# Mutating a minibinder against endoribonuclease YbeY

The target is endoribonuclease YbeY from a Deltaproteobacteria bacterium.

Target sequence: MRFTLHASRFTLGMPLQIHHSKSSQTISRGLRPCLEELLTCSGRGEAFLELSFVGRARMRSLNRAYLGHDRVTDVLSFPLDVQKPRRGAPWHLGEVVICTEVARGQAREAGRRVIAQILRLAIHGFVHLHGLDHEAGPQEAARFHRLEAKYLRHLHRKKFREVPSWDGSLQL

Starting minibinder sequence: MEELYWLKIKKFDLNGPAKRPPQPESLIDKIMTLEEAEKIIKEIYEKNTPEELEAFRIFVYKV

Computed backbone of the complex, before any changes:
């Protein structure tokens, strides 16, 4: 493979890439089956998705560069192919970037497990990749939040029962 | 000569997106040989600073 640092290579059958440090390996491992189920149940089972865990400095830099906000935030999304392409072209939904330090603080404040908080942020970012924006007016905000809730309920109903490592105390 | 790949290259405008999630411009979205893709990617690296490269998203898919 001779591609540069900024090029990603994908093959069929590996639609989800999670970029993490060693310290987030356990979270990544728990999150993967949840995200794969969301891709499947949303009709995006053959689409590509990238998820990255970053620190505060990198998140602030991304937020400033792309959105003009010079501050740390919890999740950013970069949609690529909002609509399904035609004729077997690869469907690349985009990228979701989560700041793990912010997510851990939010989990503590909410009395929620860290993995549960990160899942909420990942779902939030995933819904953005559908082309929805909760800041685009009350009707779109309502549609955004309904879809978030639908995905959370779906995972609670099906995936949580099959993955005991998530622990049964779901406070999503 | 070689296997075919789908090359997607998108570029974000980093000069002032002060609103909604950024929407990138699609620069390349087509099938080509690996050699052709590598030439295009090499040119991007040669013509851009590391800071400018942060705006690019380059994806190669084996067809």
């Amino acid at each position: 493979m001779r591609f540069t640092l900024h090029a990603s290579r994908f093959t069929l059958g590996m639609p989800l890439q999670i970029h993490h440090s060693k310290s987030s390996q356990t979270i990544s491992r728990g999150l993967r089956p949840c995200l794969e189920e969301l891709l499947t149940c949303s009709g995006r089972g053959e689409a590509f998705l990238e998820l990255s865990f970053v620190g505060r400095a990198r998140m602030r830099s991304l937020n400033r560069a792309y959105l003009g906000h010079d501050r740390v935030t919890d999740v950013l999304s970069f949609p690529l192919d909002v609509q399904k392409p035609r004729r077997g072209a690869p469907w690349h939904l985009g990228e979701v970037v989560i700041c793990t330090e912010v997510a851990r603080g939010q989990a503590r404040e909410a009395g929620r497990r860290v993995i549960a908080q990160i899942l909420r942020l990942a779902i939030h970012g995933f819904v953005h990749l559908h082309g929805l924006d909760h800041e685009a007016g009350p009707q779109e905000a309502a549609r955004f939040h309904r879809l978030e809730a639908k995905y959370l309920r779906h995972l609670h109903r099906k995936k949580f029962r099959e993955v005991p490592s998530w622990d049964g105390s779901l406070q999503l | 000569m070689e296997e075919l790949y789908w090359l997607k290259i998108k570029k974000f405008d980093l000069n002032g997106p002060a609103k909604r999630p950024p929407q990138p411009e699609s620069l390349i979205d087509k099938i080509m040989t690996l050699e052709e893709a590598e030439k295009i990617i090499k040119e991007i690296y040669e013509k851009n600073t590391p800071e400018e490269l942060e705006a690019f998203r380059i994806f190669v898919y084996k067809v």

The structures and binding effects described here may be plausible, but all are computed predictions, not measurements.

## Round 1: L14D

With L14D, the modelled interaction gets weaker. In the parent sequence, here the starting design, this loop leucine rests against the target's helical A65 and Y66. The mutant has no reliable pose to inspect, but a short, charged aspartate is probably a poor partner for a methyl group and an aromatic ring.

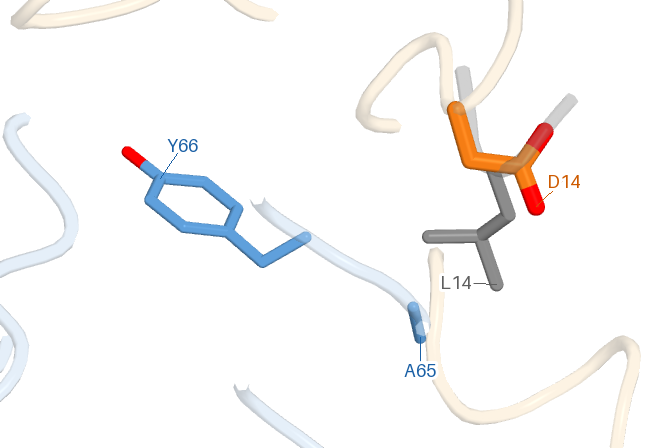
L14D beside target A65 and Y66, with the old side chain in gray, the new one in orange and target residues in blue. Only one of the repeated predictions is pictured each time, with dashes for its possible hydrogen bonds; the text follows the consensus of the predictions, so the two can differ.

## Round 2: I58K

I58K makes predicted affinity fall sharply. The binder's I58, in strand 3, touches target A7 and forms a backbone-to-backbone hydrogen bond with target S8. Lysine could in principle keep that bond, so the likelier problem is a charge replacing a nonpolar side chain that favors strands. The mutant's placement is too uncertain to confirm this.

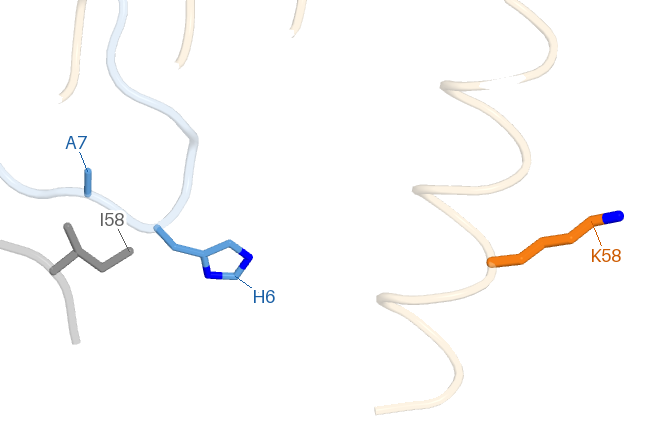
I58K, laid onto the parent's pose, near target H6 and A7.

## Round 3: F12I+R57V

The pair F12I+R57V is predicted to be damaging. The binder's loop residue F12 lies against target Y66 and F78, while R57 in strand 3 hydrogen-bonds to target Y66 and forms a salt bridge with target E95. The mutations remove both an aromatic ring and a charged hydrogen-bond donor. No dependable pose results, and the cost cannot be divided between them.

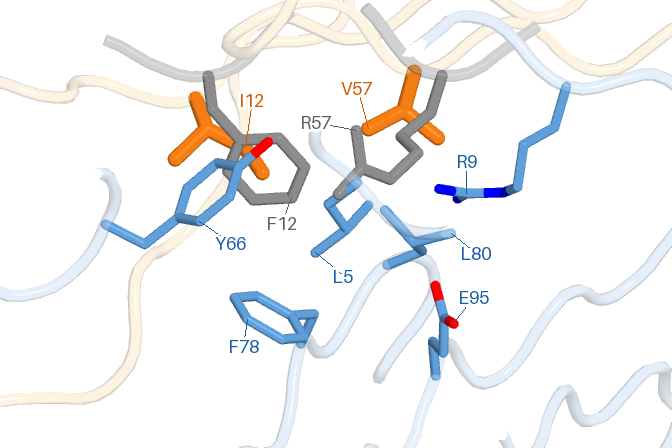
F12I+R57V with target residues including Y66, F78 and E95.

## Round 4: R20A+E38R

R20A+E38R leaves predicted affinity about the same. The binder's loop residue R20 only grazes target L67, D133 and E135, and alanine still brushes the first two. In binder helix 1, E38 gives up a salt bridge with target R2, and the new arginine finds no lasting partner. Neither original side chain seems essential, although opposing effects could cancel. The parent sequence is kept.

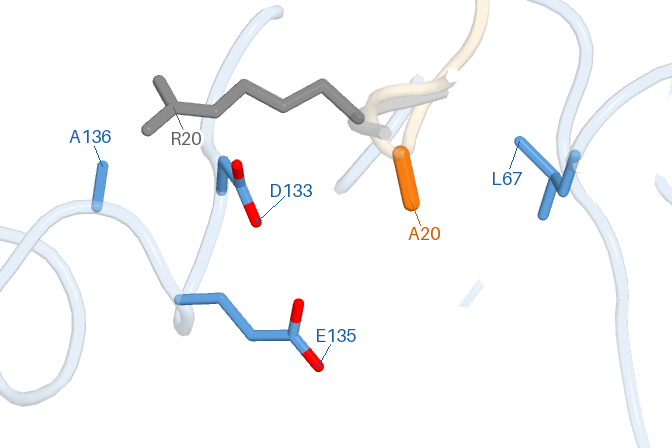
R20A near target L67, D133, E135 and A136.

## Round 5: P22A

P22A is predicted to be tolerated, without any gain. The binder's loop proline nestles among target Y66, L67 and F78, whereas alanine makes no stable contact. The pose shifts, however, and binder R20 and P21 settle against target L67, which may compensate. The proline stays.

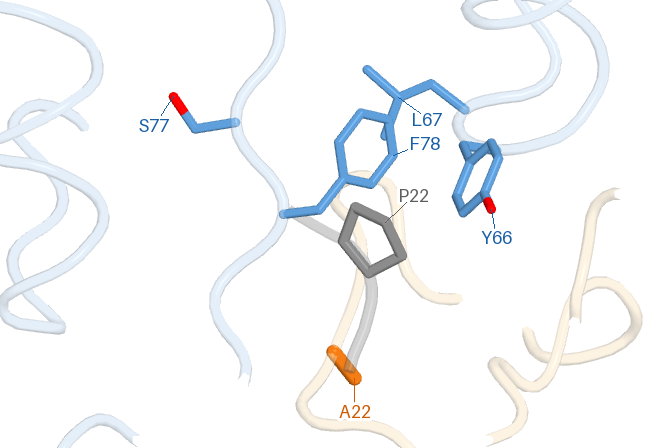
P22A beside target Y66, L67, S77 and F78.

## Round 6: W6I

After W6I, the modelled interaction is essentially unchanged. Tryptophan in binder strand 1 covers target A89 and P90, while the smaller isoleucine reaches only A89. As the pose moves, binder K8 loses its contacts with target P90, and binder R57 its hydrogen bond to target Y66. New contacts, from binder P21 to target H128 and D133 and from R57 to target L80, may balance those losses. The mutation is not carried forward.

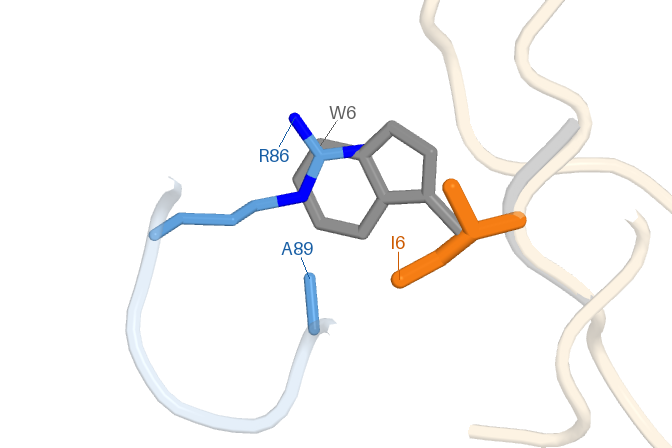
W6I near target R86 and A89, with the old binder laid onto the new pose.

## Round 7: R20I

R20I has little effect on predicted affinity. Like arginine, isoleucine merely skims target L67, D133 and E135. Together with the alanine in round 4, this suggests that the position sits at the rim of the interface, where a nonpolar side chain has little to bury. The parent sequence keeps R20.

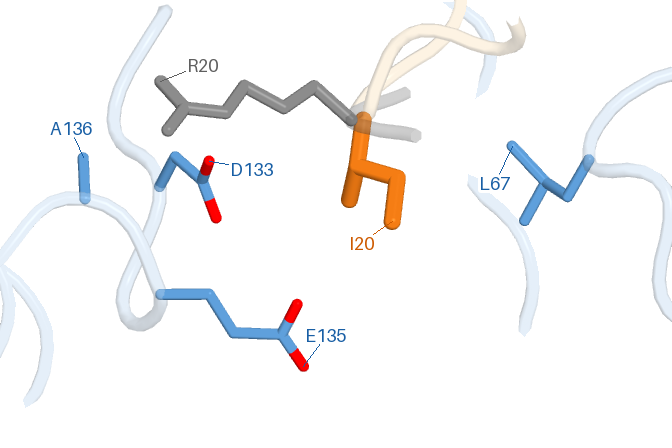
R20I near target L67, D133, E135 and A136.

## Round 8: P24Y

Predicted affinity falls with P24Y. The binder's loop proline makes only glancing contact with target P79 and L80, and tyrosine presses more fully against L80. Elsewhere, binder strand 3 loses its hydrogen bond to target Y66 and its contacts with target A7 and F10. Similar losses accompany tolerated mutations, so the contacts do not settle the cause. Proline's rigidity may help shape the loop.

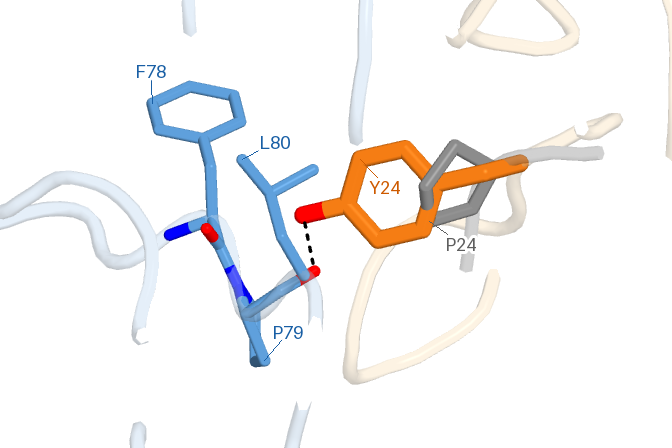
P24Y beside target F78, P79 and L80.

## Round 9: Y5E

Y5E is predicted to be severely damaging. The binder's Y5, in strand 1, hardly reaches target R9, so its contacts do not explain the result, and the mutant cannot be placed with confidence. Glutamate might seem a good match for a nearby arginine, but the tyrosine ring may be needed to support the binder's own fold.

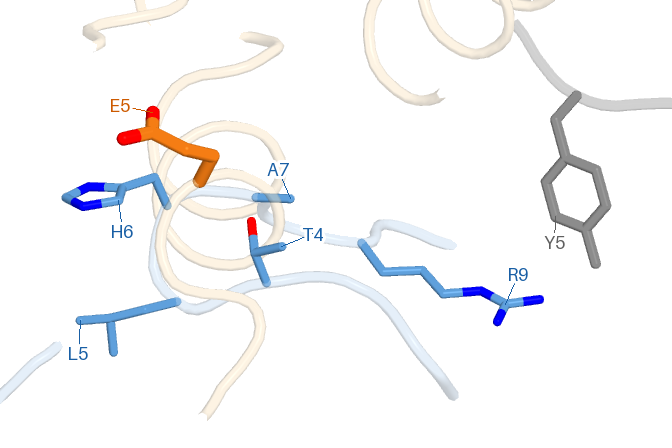
Y5E, laid onto the parent's pose, near target T4, L5, H6, A7 and R9.

## Round 10: R57I

R57I weakens the modelled interaction. Isoleucine can form neither the hydrogen bond to target Y66 nor the salt bridge with target E95, and no trustworthy pose emerges. This time the mutation stands alone, which suggests that the site prefers a long, polar side chain to a branched, nonpolar one. The similar valine could therefore account for the result in round 3, leaving the effect of F12I unknown.

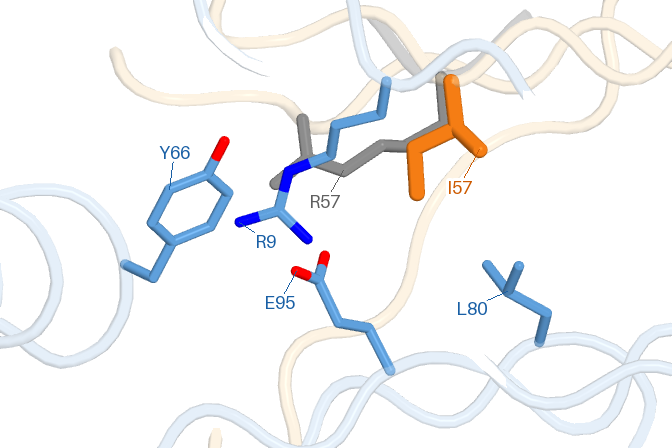
R57I among target R9, Y66, L80 and E95.

## Round 11: Y5D+R57G

With Y5D+R57G, predicted affinity drops steeply. Aspartate again puts an acid in place of the binder's Y5, which lightly touches target R9. Glycine removes the side chain that reaches target Y66 and E95 and may also loosen binder strand 3. The pose is unreliable and neither mutation is isolated, but the result agrees with rounds 9 and 10.

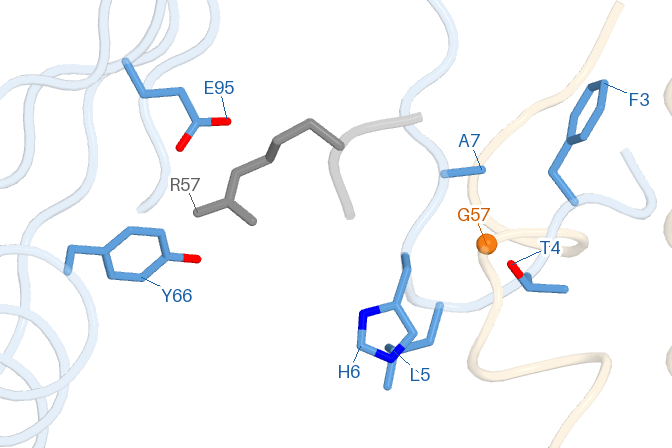
R57G, laid onto the parent's pose, with target residues including Y66 and E95.

## Round 12: P21L

P21L makes the modelled interaction stronger. The binder's loop proline contacts target P79. Leucine keeps that contact and extends to target H128 and G131, so its longer nonpolar side chain probably fills space that proline leaves open. The design improves even though binder I58 and F59 lose their contacts with target A7 and F10, respectively. The mutant becomes the parent sequence.

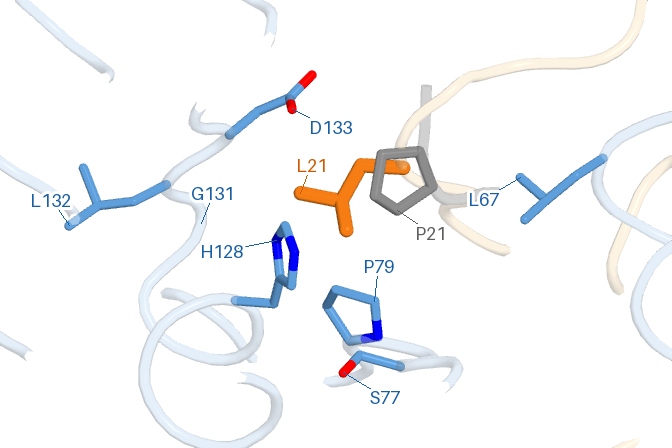
P21L with target residues including P79, H128 and G131.

## Round 13: K10F+F59Y

For K10F+F59Y, predicted affinity rises substantially. In binder strand 1, phenylalanine gives up lysine's salt bridge with target D81 but keeps the contact with target L80, a natural partner for a nonpolar ring. In strand 3, tyrosine preserves phenylalanine's contacts with target L80 and H92 and also reaches target E50, to which its hydroxyl can donate the new hydrogen bond.

Better nonpolar burial and the added polar contact may both contribute, but this round cannot separate them. Both mutations join P21L in the parent sequence.

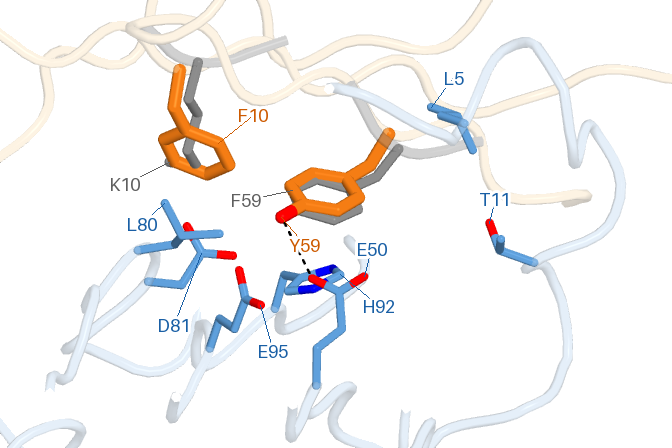
K10F+F59Y with target residues including E50, L80, D81 and H92.

## Round 14: Y61H

Y61H is predicted to be advantageous. Tyrosine in binder strand 3 touches target L12, F48, P90 and H92 and hydrogen-bonds to H92. The smaller histidine keeps that bond and the contacts with F48 and P90.

Elsewhere, binder K8 meets target H92, and binder N15 and K19 form backbone-to-backbone hydrogen bonds with target A65 and L67, respectively, while binder Y59 no longer leans on target E50. The smaller ring may let the whole binder seat more closely. Y61H is added to the parent sequence.

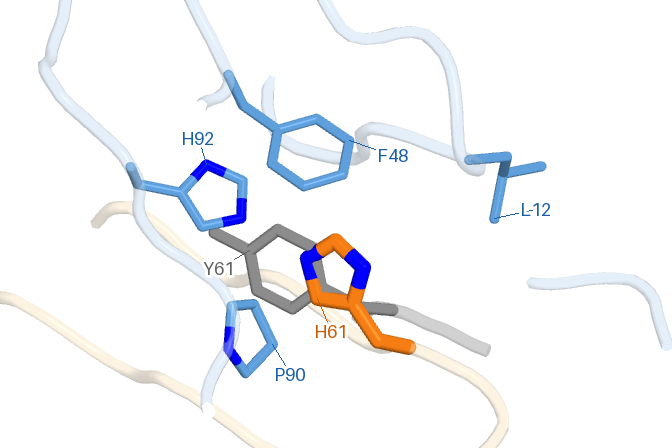
Y61H among target L12, F48, P90 and H92.

## Round 15: F10H

On mutation F10H, the modelled interaction gets weaker. The binder's phenylalanine now lies against both target L80 and D81, whereas histidine touches only L80. Histidine is smaller and, like the original lysine, more polar, so this site appears to favor a broad nonpolar ring. That supports a role for K10F in round 13 without establishing its share of the gain.

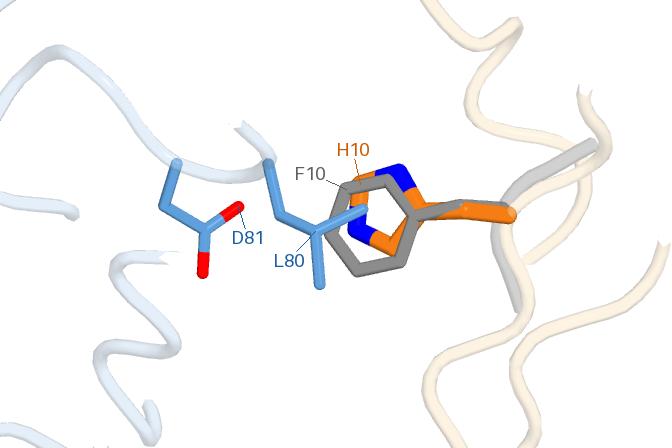
F10H beside target L80 and D81.

## Round 16: R20N

Predicted affinity holds steady with R20N. In the current parent sequence, R20 forms a salt bridge with target D133 and rests against target E135. Asparagine trades the salt bridge for a hydrogen bond to E135. Since alanine and isoleucine are also tolerated in the starting design, these polar contacts probably add little, as is common where water competes for them. R20 is retained.

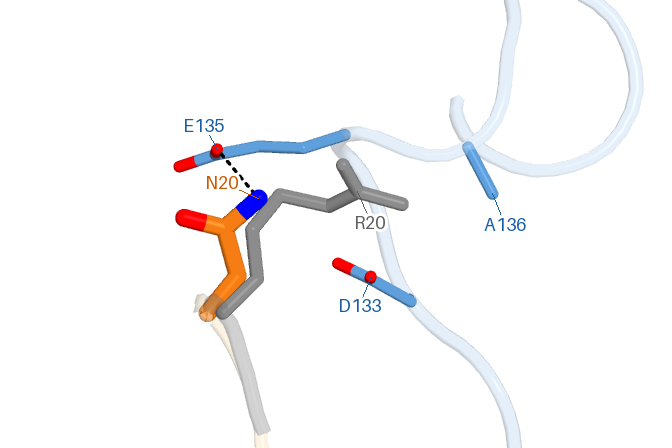
R20N near target D133, E135 and A136.

## Round 17: P22L

P22L lowers predicted affinity. Leucine keeps proline's contacts with target L67 and F78 and adds target Y66. However, binder N15 and K19 lose their backbone hydrogen bonds to target A65, L67 and H69. Because alanine is tolerated in round 5, albeit in an earlier parent, leucine's bulk is a likelier cause than the loss of proline itself. It may push the binder's loop out of position.

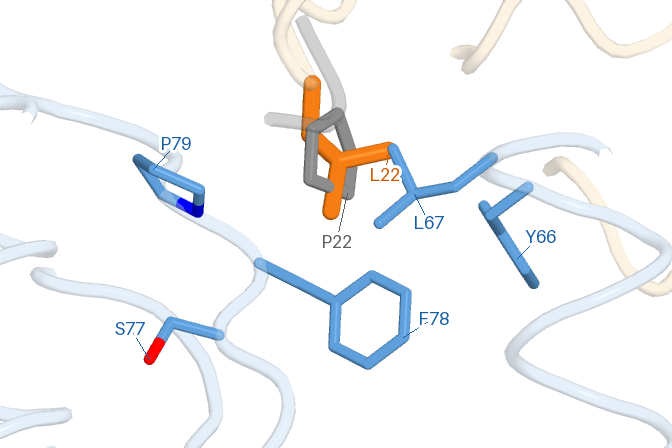
P22L among target Y66, L67, S77, F78 and P79.

## The final design

The best design is the one from round 14, carrying K10F+P21L+F59Y+Y61H. Its predicted affinity is far higher than that of the starting design, and its interface is modelled with confidence.

Final sequence: MEELYWLKIFKFDLNGPAKRLPQPESLIDKIMTLEEAEKIIKEIYEKNTPEELEAFRIYVHKV

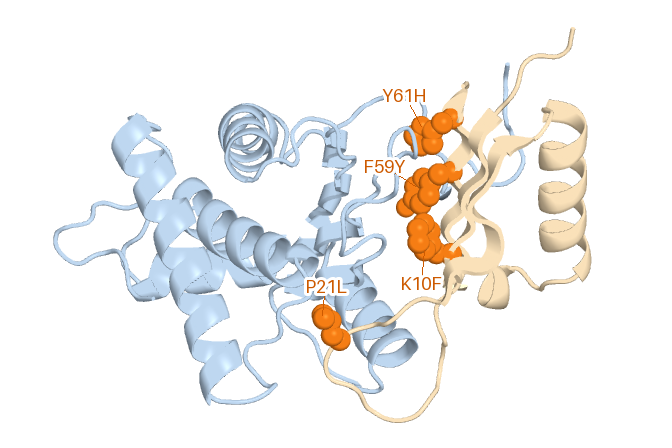
The final complex, with the target in pale blue, the binder in pale orange and the side chains that differ from the start as orange spheres.

## What this target wants from a binder

The predictions favor nonpolar side chains across the target's A65–L67 and F78–L80 stretches. On the binder, that means leucine at 14 against target A65 and Y66, leucine at 21 between target P79 and H128, and phenylalanine at 10 over target L80. Binder F12 also lies on this surface, though it is never mutated alone. Position 22 does best with a compact residue, probably leaving room for the loop's backbone hydrogen bonds.

In binder strand 3, the predictions favor arginine at 57 toward target Y66, nonpolar isoleucine at 58, and histidine at 61 near target F48, P90 and H92. Tyrosine at 59, against target L80 and H92, is supported only together with K10F. Its hydrogen bond to target E50, like the salt bridge from R57 to target E95, does not feature in the final model, so neither is clearly required. Binder position 20 is permissive, and positions 6 and 38 each accept the one substitution tried.

The predictions argue against an acid at binder position 5 or 14, lysine at 58, a nonpolar replacement at 57, histidine at 10, and added bulk at 22 or 24. They also suggest that an extra local contact is worth having only when the rest of the binder stays well seated.